# Substitutions in a nanobody against an NlpC/P60 domain

The nanobody covered a patch of helix, strands and adjoining loops on an NlpC/P60 domain-containing protein from Sphingomonadales. This surface mixed hydrophobic side chains with polar and charged ones.

Target sequence: MTTPGEKLADAALRLVGTPYRLHGHEPRFGLDCVGLLVASMRAIGRAISVPDTYRLRNTAIEPLLALAEREDATVAKGRAEPGDVLLVTPGPAQHHILIAADATHFVHAHASLRRVVSMPGPSPWPCQARWRLL

Starting nanobody: EVQLQASGGGFVQPGGSLRLSCAASGAIGEPVVKGWFRQAPGKEREFVSAILLLNGETHYYADSVKGRFTISRDNSKNTVYLQMNSLRAEDTATYYCAWLIEKEDNRLKLYWGQGTQVTVSS

A model of the two together, with the target as the first chain:
Amino acid sequence: MTTPGEKLADAALRLVGTPYRLHGHEPRFGLDCVGLLVASMRAIGRAISVPDTYRLRNTAIEPLLALAEREDATVAKGRAEPGDVLLVTPGPAQHHILIAADATHFVHAHASLRRVVSMPGPSPWPCQARWRLL
Amino acid sequence: EVQLQASGGGFVQPGGSLRLSCAASGAIGEPVVKGWFRQAPGKEREFVSAILLLNGETHYYADSVKGRFTISRDNSKNTVYLQMNSLRAEDTATYYCAWLIEKEDNRLKLYWGQGTQVTVSS
Repeated sequence: MTTPGEKLADAALRLVGTPYRLHGHEPRFGLDCVGLLVASMRAIGRAISVPDTYRLRNTAIEPLLALAEREDATVAKGRAEPGDVLLVTPGPAQHHILIAADATHFVHAHASLRRVVSMPGPSPWPCQARWRLL
Repeated sequence: EVQLQASGGGFVQPGGSLRLSCAASGAIGEPVVKGWFRQAPGKEREFVSAILLLNGETHYYADSVKGRFTISRDNSKNTVYLQMNSLRAEDTATYYCAWLIEKEDNRLKLYWGQGTQVTVSS
């Protein structure tokens, strides 16, 4: 039986290689880290509502609130599981969303590499929040 | 259930200040996020500010309000505040507080208060 998180992880992994685009939310035109989450949730039939103003600012807490408003979720604890959604801070005033592919890799819309990538983890960055779908 | 009461809105001239309050009552559980949103007529609701309470306390602000608004809380009163300084006409909106709460079964639920009106005009 595939869990909701496993479905989300698979959806995110299928987006690896998608071009990076600031404020992008459509895979065929490119994605940023918020767009990655939105597109992955849509792909598993659990679309979340994303206000236009949030896309322009790329403020990572807003997508997590949108997720919690629509979907059953918990605060994830313990080891990372497929589909965990992480809010991380790679540096001062920097916020990114990652999706755990499994316990050892995460999917990230990487601005410097200009594409969605799967990277070894756990994330080296401080984690501010980790949500798990139910 | 949790009930949220937002207050402190009003009429103010450009450059003025207001302080909004959002008091929580009922079965509060474990608050994870306490935040403020706003909605002007004919526009979508937009994020203003939030406190994330996981792994310490982190404050978030929309770019349009950074440096002018300050979010804070008083745990003894189950209240979150939004200090709004240097107000502009574009800050005119109904302001809503929202709390994301981890319930006893570990599910997250988002609760909304009714709005409080802020009008910035000469």

Every structure and outcome here came from prediction, and nothing was measured. Numbering is sequential along each chain and follows no antibody scheme.

At the start, binder framework residues F37, R45 and F47 lay against the target helix bearing I61, L65 and E69. CDR2 sat near target Q128, CDR3 ran along the target strand from A73 to V75, and all three CDRs touched target W131.

## 1. V33->I, N106->G

V33->I in CDR1 with N106->G in CDR3 was predicted to be beneficial, and this mutant became the current lead. Binder V33 had touched target L65, while the longer isoleucine reached I61 as well, plausibly covering the hydrophobic helix face better. Binder position 106 only grazed target A73 to V75 before and after. Elsewhere, binder D63 gained a salt bridge with target R55. Neither substitution could be credited alone.

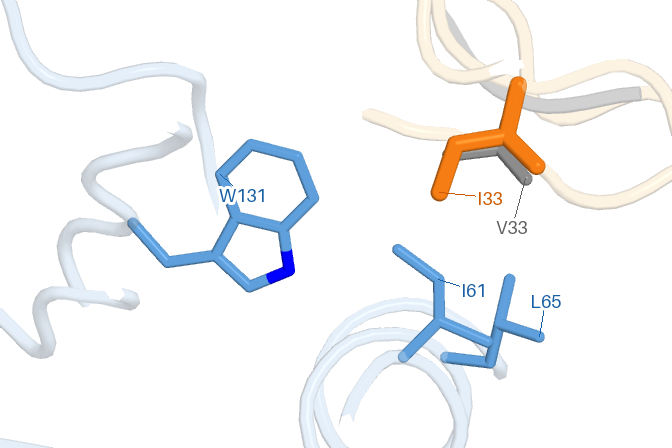
V33->I beside target I61, L65 and W131, with the old side chain gray, the new one orange and target residues blue. Only one of the repeated predictions is pictured each time, with dashes for its possible hydrogen bonds; the description keeps to bonds found in a majority of the models.

## 2. L52->I, K103->L, K109->R

Combining L52->I in CDR2 with K103->L and K109->R in CDR3 was expected to hurt badly, so the lead stood. Binder L52 had rested against target Q128, while neither lysine had a stable contact. The mutant could not be placed reliably on the target. Branching nearer the backbone may have fitted poorly at position 52, though the other substitutions could have contributed.

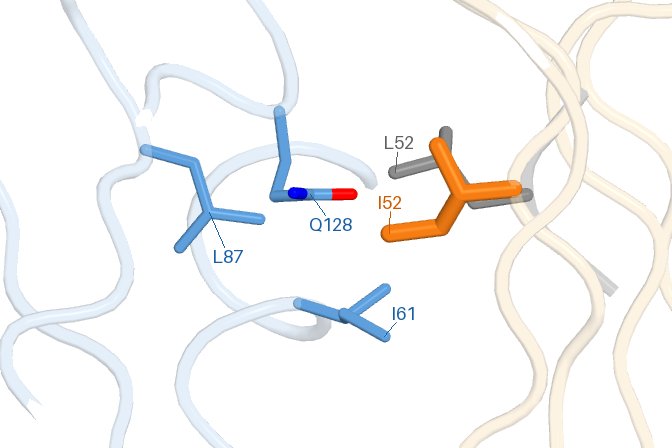
L52->I with target I61, L87 and Q128.

## 3. I33->T, T58->P, G106->R

The mutant carrying I33->T, T58->P and G106->R was predicted to be strongly deleterious and was dropped. Binder I33 had covered target I61 and L65, and T58 in CDR2 had hydrogen-bonded to target Q128. With no dependable model of the complex, the causes remained conjecture: threonine brought polarity to a hydrophobic contact, proline removed a hydroxyl, and arginine added bulk beside the target strand.

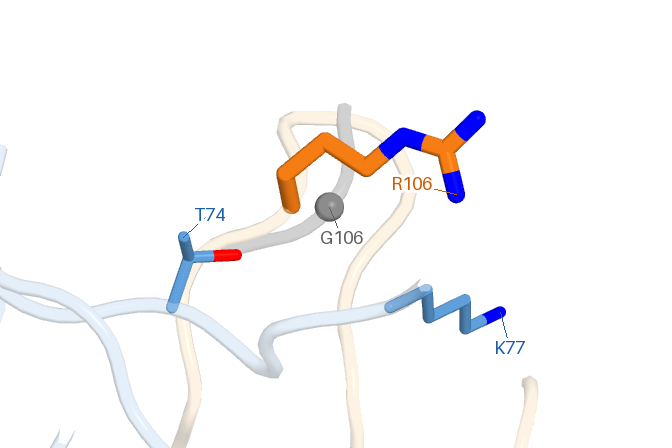
G106->R near target T74 and K77.

## 4. L54->I, E102->K, R107->G

Together, L54->I in CDR2 and E102->K and R107->G in CDR3 were expected to hurt, and none was kept. Binder I54 retained contact with target A129 and W131 and added V75. Binder E102 had touched target V75 and formed a salt bridge with target K77, whereas lysine merely brushed target T74. Binder position 107 lost target L134, and binder L108 lost target V75. The charge reversal and thinner CDR3 packing were both plausible costs.

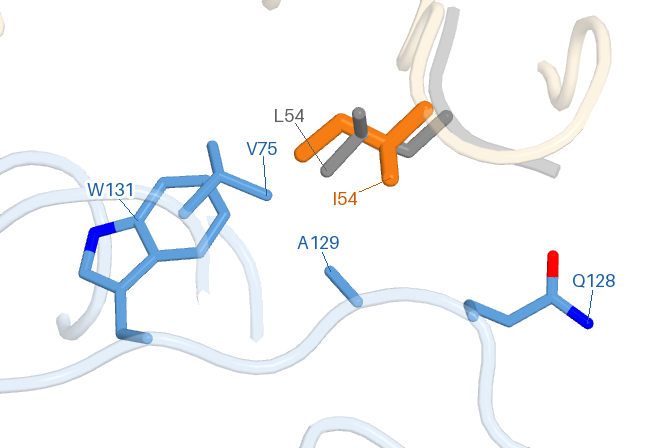
L54->I among target V75, Q128, A129 and W131.

## 5. L52->S, L108->E, K109->Q

L52->S, L108->E and K109->Q were predicted to be highly deleterious as a set, leaving the lead unchanged. Binder L108 in CDR3 had nestled against target A73, T74, V75 and W131, its backbone hydrogen-bonded to that of A73. No trustworthy arrangement emerged for the mutant. A carboxylate probably suited this nonpolar site poorly, and serine offered less surface to target Q128.

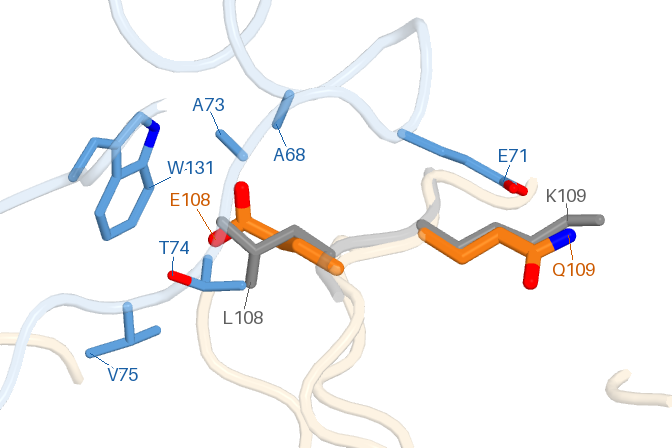
L108->E and K109->Q overlaid on the earlier design's pose, near target E71, A73, V75 and W131.

## 6. L54->S, N55->G, L110->M

L54->S and N55->G in CDR2, with L110->M in CDR3, were expected to help, and all three entered the current lead. Binder position 54 traded packing against target A129 and W131 for a hydrogen bond to the target Q128 backbone, suggesting that a small hydroxyl suited this strand. Binder position 55 stayed marginal. Binder L110 had leaned on target E69, while methionine lightly touched target L65 and E71.

Binder F47 and Y60 gained target L65 and I61, respectively. Binder L100 lost target L65, and the salt bridge from binder D63 to target R55 disappeared. No single substitution could be credited.

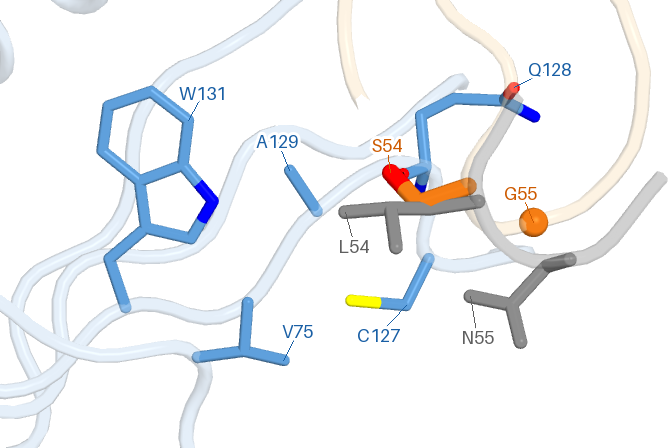
L54->S and N55->G beside target C127, Q128, A129 and W131.

## 7. G29->S, P31->V, I101->V

The combination of G29->S and P31->V in CDR1 with I101->V in CDR3 was predicted to be beneficial and became the current lead. None of these positions held a consistent target contact before or after, so their own contacts did not explain the gain. Elsewhere, binder G106 formed a backbone hydrogen bond with target V75, and binder K109 a salt bridge with target E71, while binder L52 lost target I61. An indirect change in loop shape was one possibility.

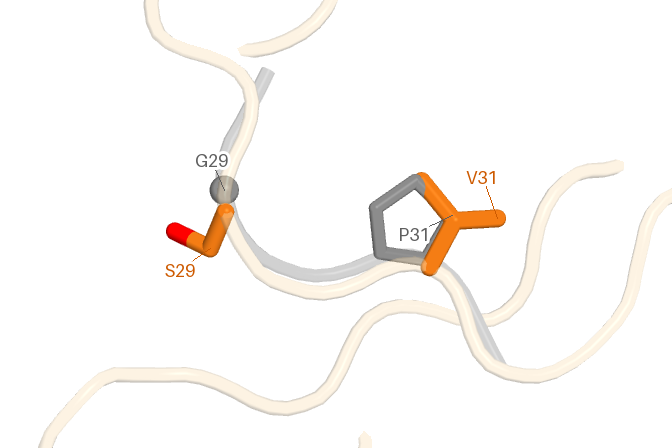
G29->S and P31->V, with no target residue near enough to draw.

## 8. S54->Q, L108->G

Pairing S54->Q with L108->G was expected to hurt severely, and the lead was retained. The mutant had no convincing placement. Glycine removed the side chain that had covered target A73 to V75 and W131, probably leaving a gap. Glutamine may also have been too long to reproduce serine's bond to the target Q128 backbone.

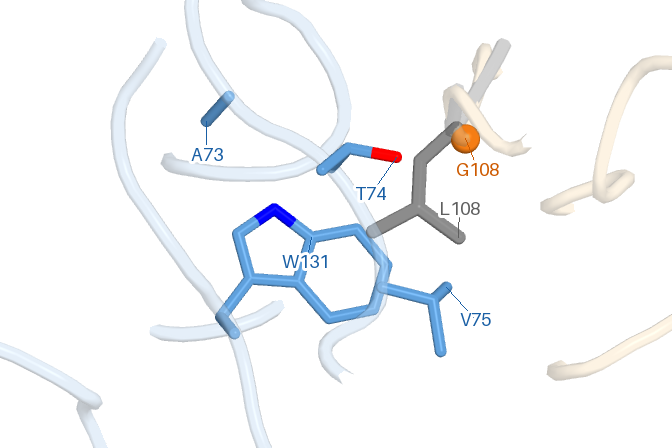
L108->G against target A73, T74, V75 and W131.

## 9. S54->G, L100->P, M110->L

With S54->G, L100->P and M110->L, the predicted effect was strongly deleterious, and the mutant was set aside. In the lead, binder S54 bonded to target Q128, binder L100 touched target A68 and W131, and binder M110 rested on target L65. The new contacts could not be established. Glycine lacked the hydroxyl, and proline might have distorted the base of CDR3.

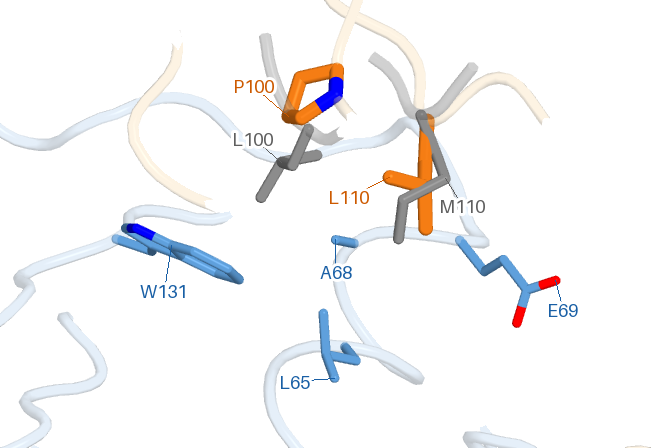
M110->L and L100->P superposed on the earlier design's pose, with target L65, A68, E69 and W131.

## 10. L52->Q, R107->L

L52->Q plus R107->L was expected to hurt greatly and was not carried forward. Binder L52 had lain against target Q128 and binder R107 against target L134, but the mutant's position was unresolved. Isoleucine, serine and glutamine at 52 had now all accompanied large predicted losses. This suggested a preference for leucine's shape, although each came with other substitutions.

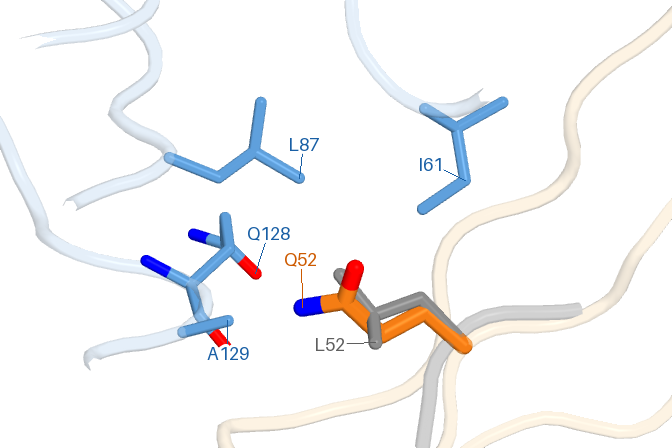
L52->Q laid onto the earlier design's pose, near target I61, L87, Q128 and A129.

## 11. T58->W, M110->V

T58->W with M110->V was predicted to be highly deleterious, so the lead held. Tryptophan still touched target Q128 but lost threonine's hydrogen bond, and valine met target A68 and E69 instead of L65. Binder I33 lost target W131, binder F47 lost target L65, and binder G106 lost its bond to target V75.

New hydrogen bonds joined binder Y60 to target Q128 and binder R107 to the target E71 backbone, and binder L100 regained target L65. These gains apparently did not compensate.

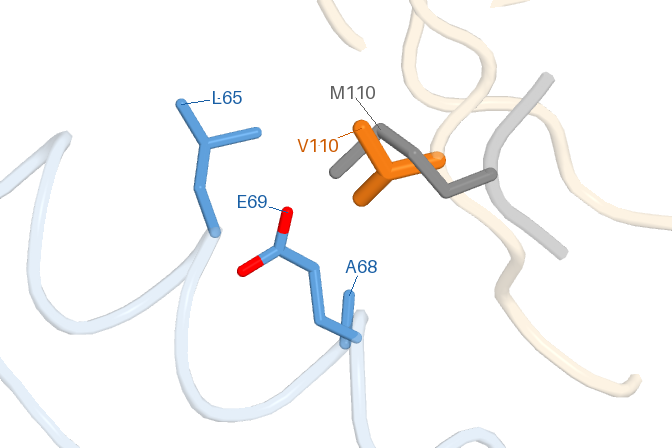
M110->V beside target L65, A68 and E69.

## 12. E30->R, M110->L

E30->R in CDR1 and the reversion M110->L were together expected to hurt, and both were discarded. Binder position 30 had no persistent contact in either form. Leucine at 110 lay against target E69 rather than L65. Flexible, unbranched methionine may have reached that hydrophobic partner more easily than leucine or valine, though an effect of the charge reversal could not be excluded.

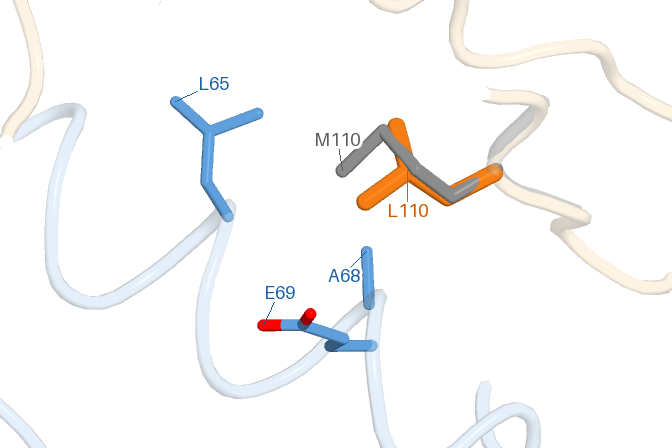
M110->L with target L65, A68 and E69.

## 13. G56->H, G106->R, L108->N

Introducing G56->H, G106->R and L108->N was predicted to be severely deleterious, and the lead stayed. Binder G56 in CDR2 had only skimmed target Q128, whereas binder G106 and L108 had paired with the backbone of target V75 and A73. No reliable complex was obtained. Arginine may have disfavored a conformation open to glycine, and asparagine was probably too polar to replace leucine.

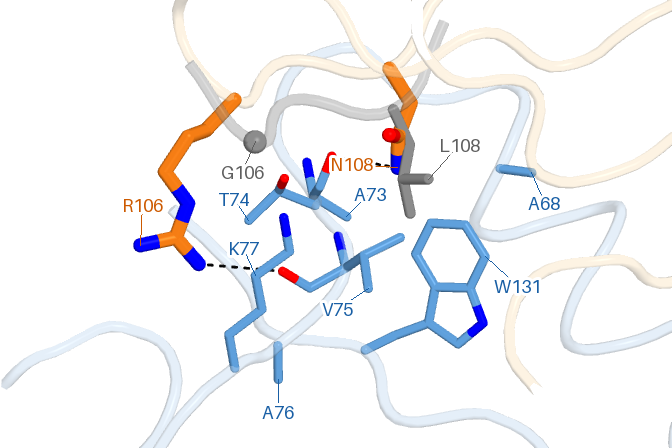
L108->N and G106->R along target A73 to K77, with target A68 and W131.

## 14. R107->G, L108->V, K109->G

The adjacent substitutions R107->G, L108->V and K109->G were expected to hurt badly and were rejected. The original residues had engaged target L134, the patch around target V75 and W131, and target E71, respectively. The mutant's docking was uncertain. Valine may have been too short, and the glycines removed contacting side chains while possibly loosening CDR3.

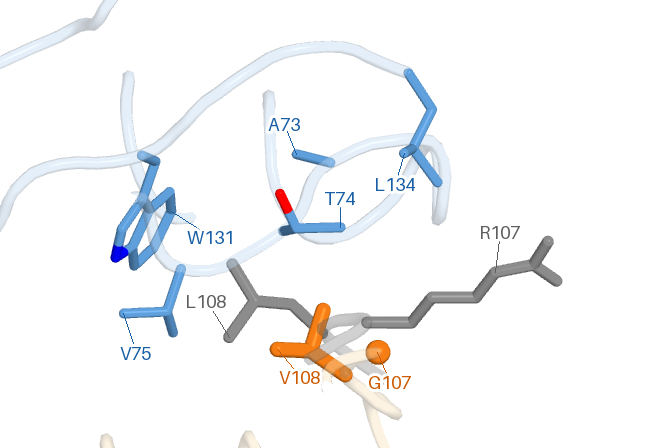
L108->V and R107->G overlaid on the earlier design's pose, near target A73, V75, W131 and L134.

## 15. S54->F, L108->M

For S54->F with L108->M, the prediction was strongly deleterious, and the lead was kept. No credible binding arrangement was found. Phenylalanine could not supply serine's hydrogen bond to the target Q128 backbone. Methionine preserved hydrophobicity near target V75 and W131, so leucine's shape may have mattered too, unless phenylalanine caused the loss.

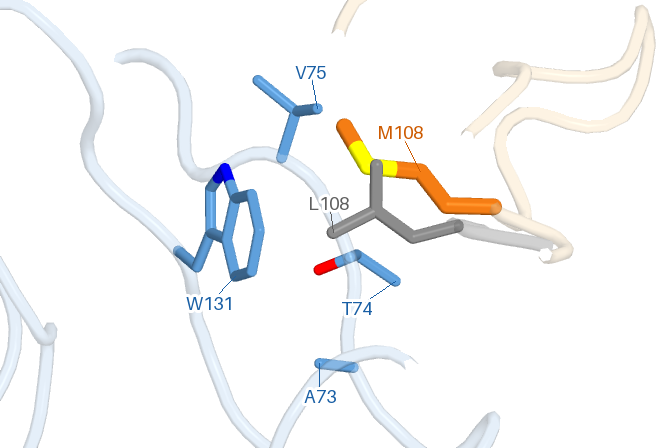
L108->M beside target A73, T74, V75 and W131.

## The final design and what the target favored

Mutant 7 was the best overall, carrying G29->S, P31->V, V33->I, L54->S, N55->G, I101->V, N106->G and L110->M. It was predicted to be far better than the start, with moderate confidence in its modelled interface.

Final nanobody: EVQLQASGGGFVQPGGSLRLSCAASGAISEVVIKGWFRQAPGKEREFVSAILLSGGETHYYADSVKGRFTISRDNSKNTVYLQMNSLRAEDTATYYCAWLVEKEDGRLKMYWGQGTQVTVSS

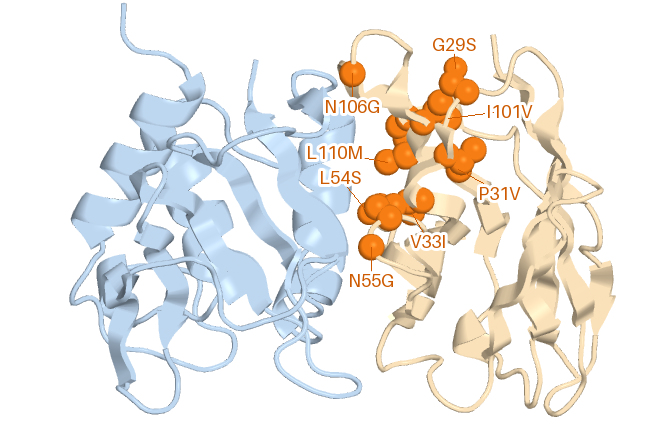
The whole final complex, with the target pale blue, the binder pale orange and side chains that differ from the start as orange spheres.

Since substitutions always came in groups, preferences at single positions remained inferences. The predictions favored hydrophobic coverage of target I61, L65 and W131, shared among binder I33, F37, F47, L100 and M110. They also favored a CDR3 paired with the backbone of target A73 and V75, with glycine at binder 106 and leucine at 108. Around target Q128, the preferred binder residues were leucine at 52 and small hydroxyl side chains at 54 and 58. Binder R45, E102 and K109 supplied charges complementary to target E69, K77 and E71, respectively.

The predictions disfavored mutants that replaced binder L52 or L108, even conservatively, or reversed the charge at 102. They also argued against bulk at binder 54, 58 or 106, proline at 58 or 100, loss of R107, and branched side chains in place of M110.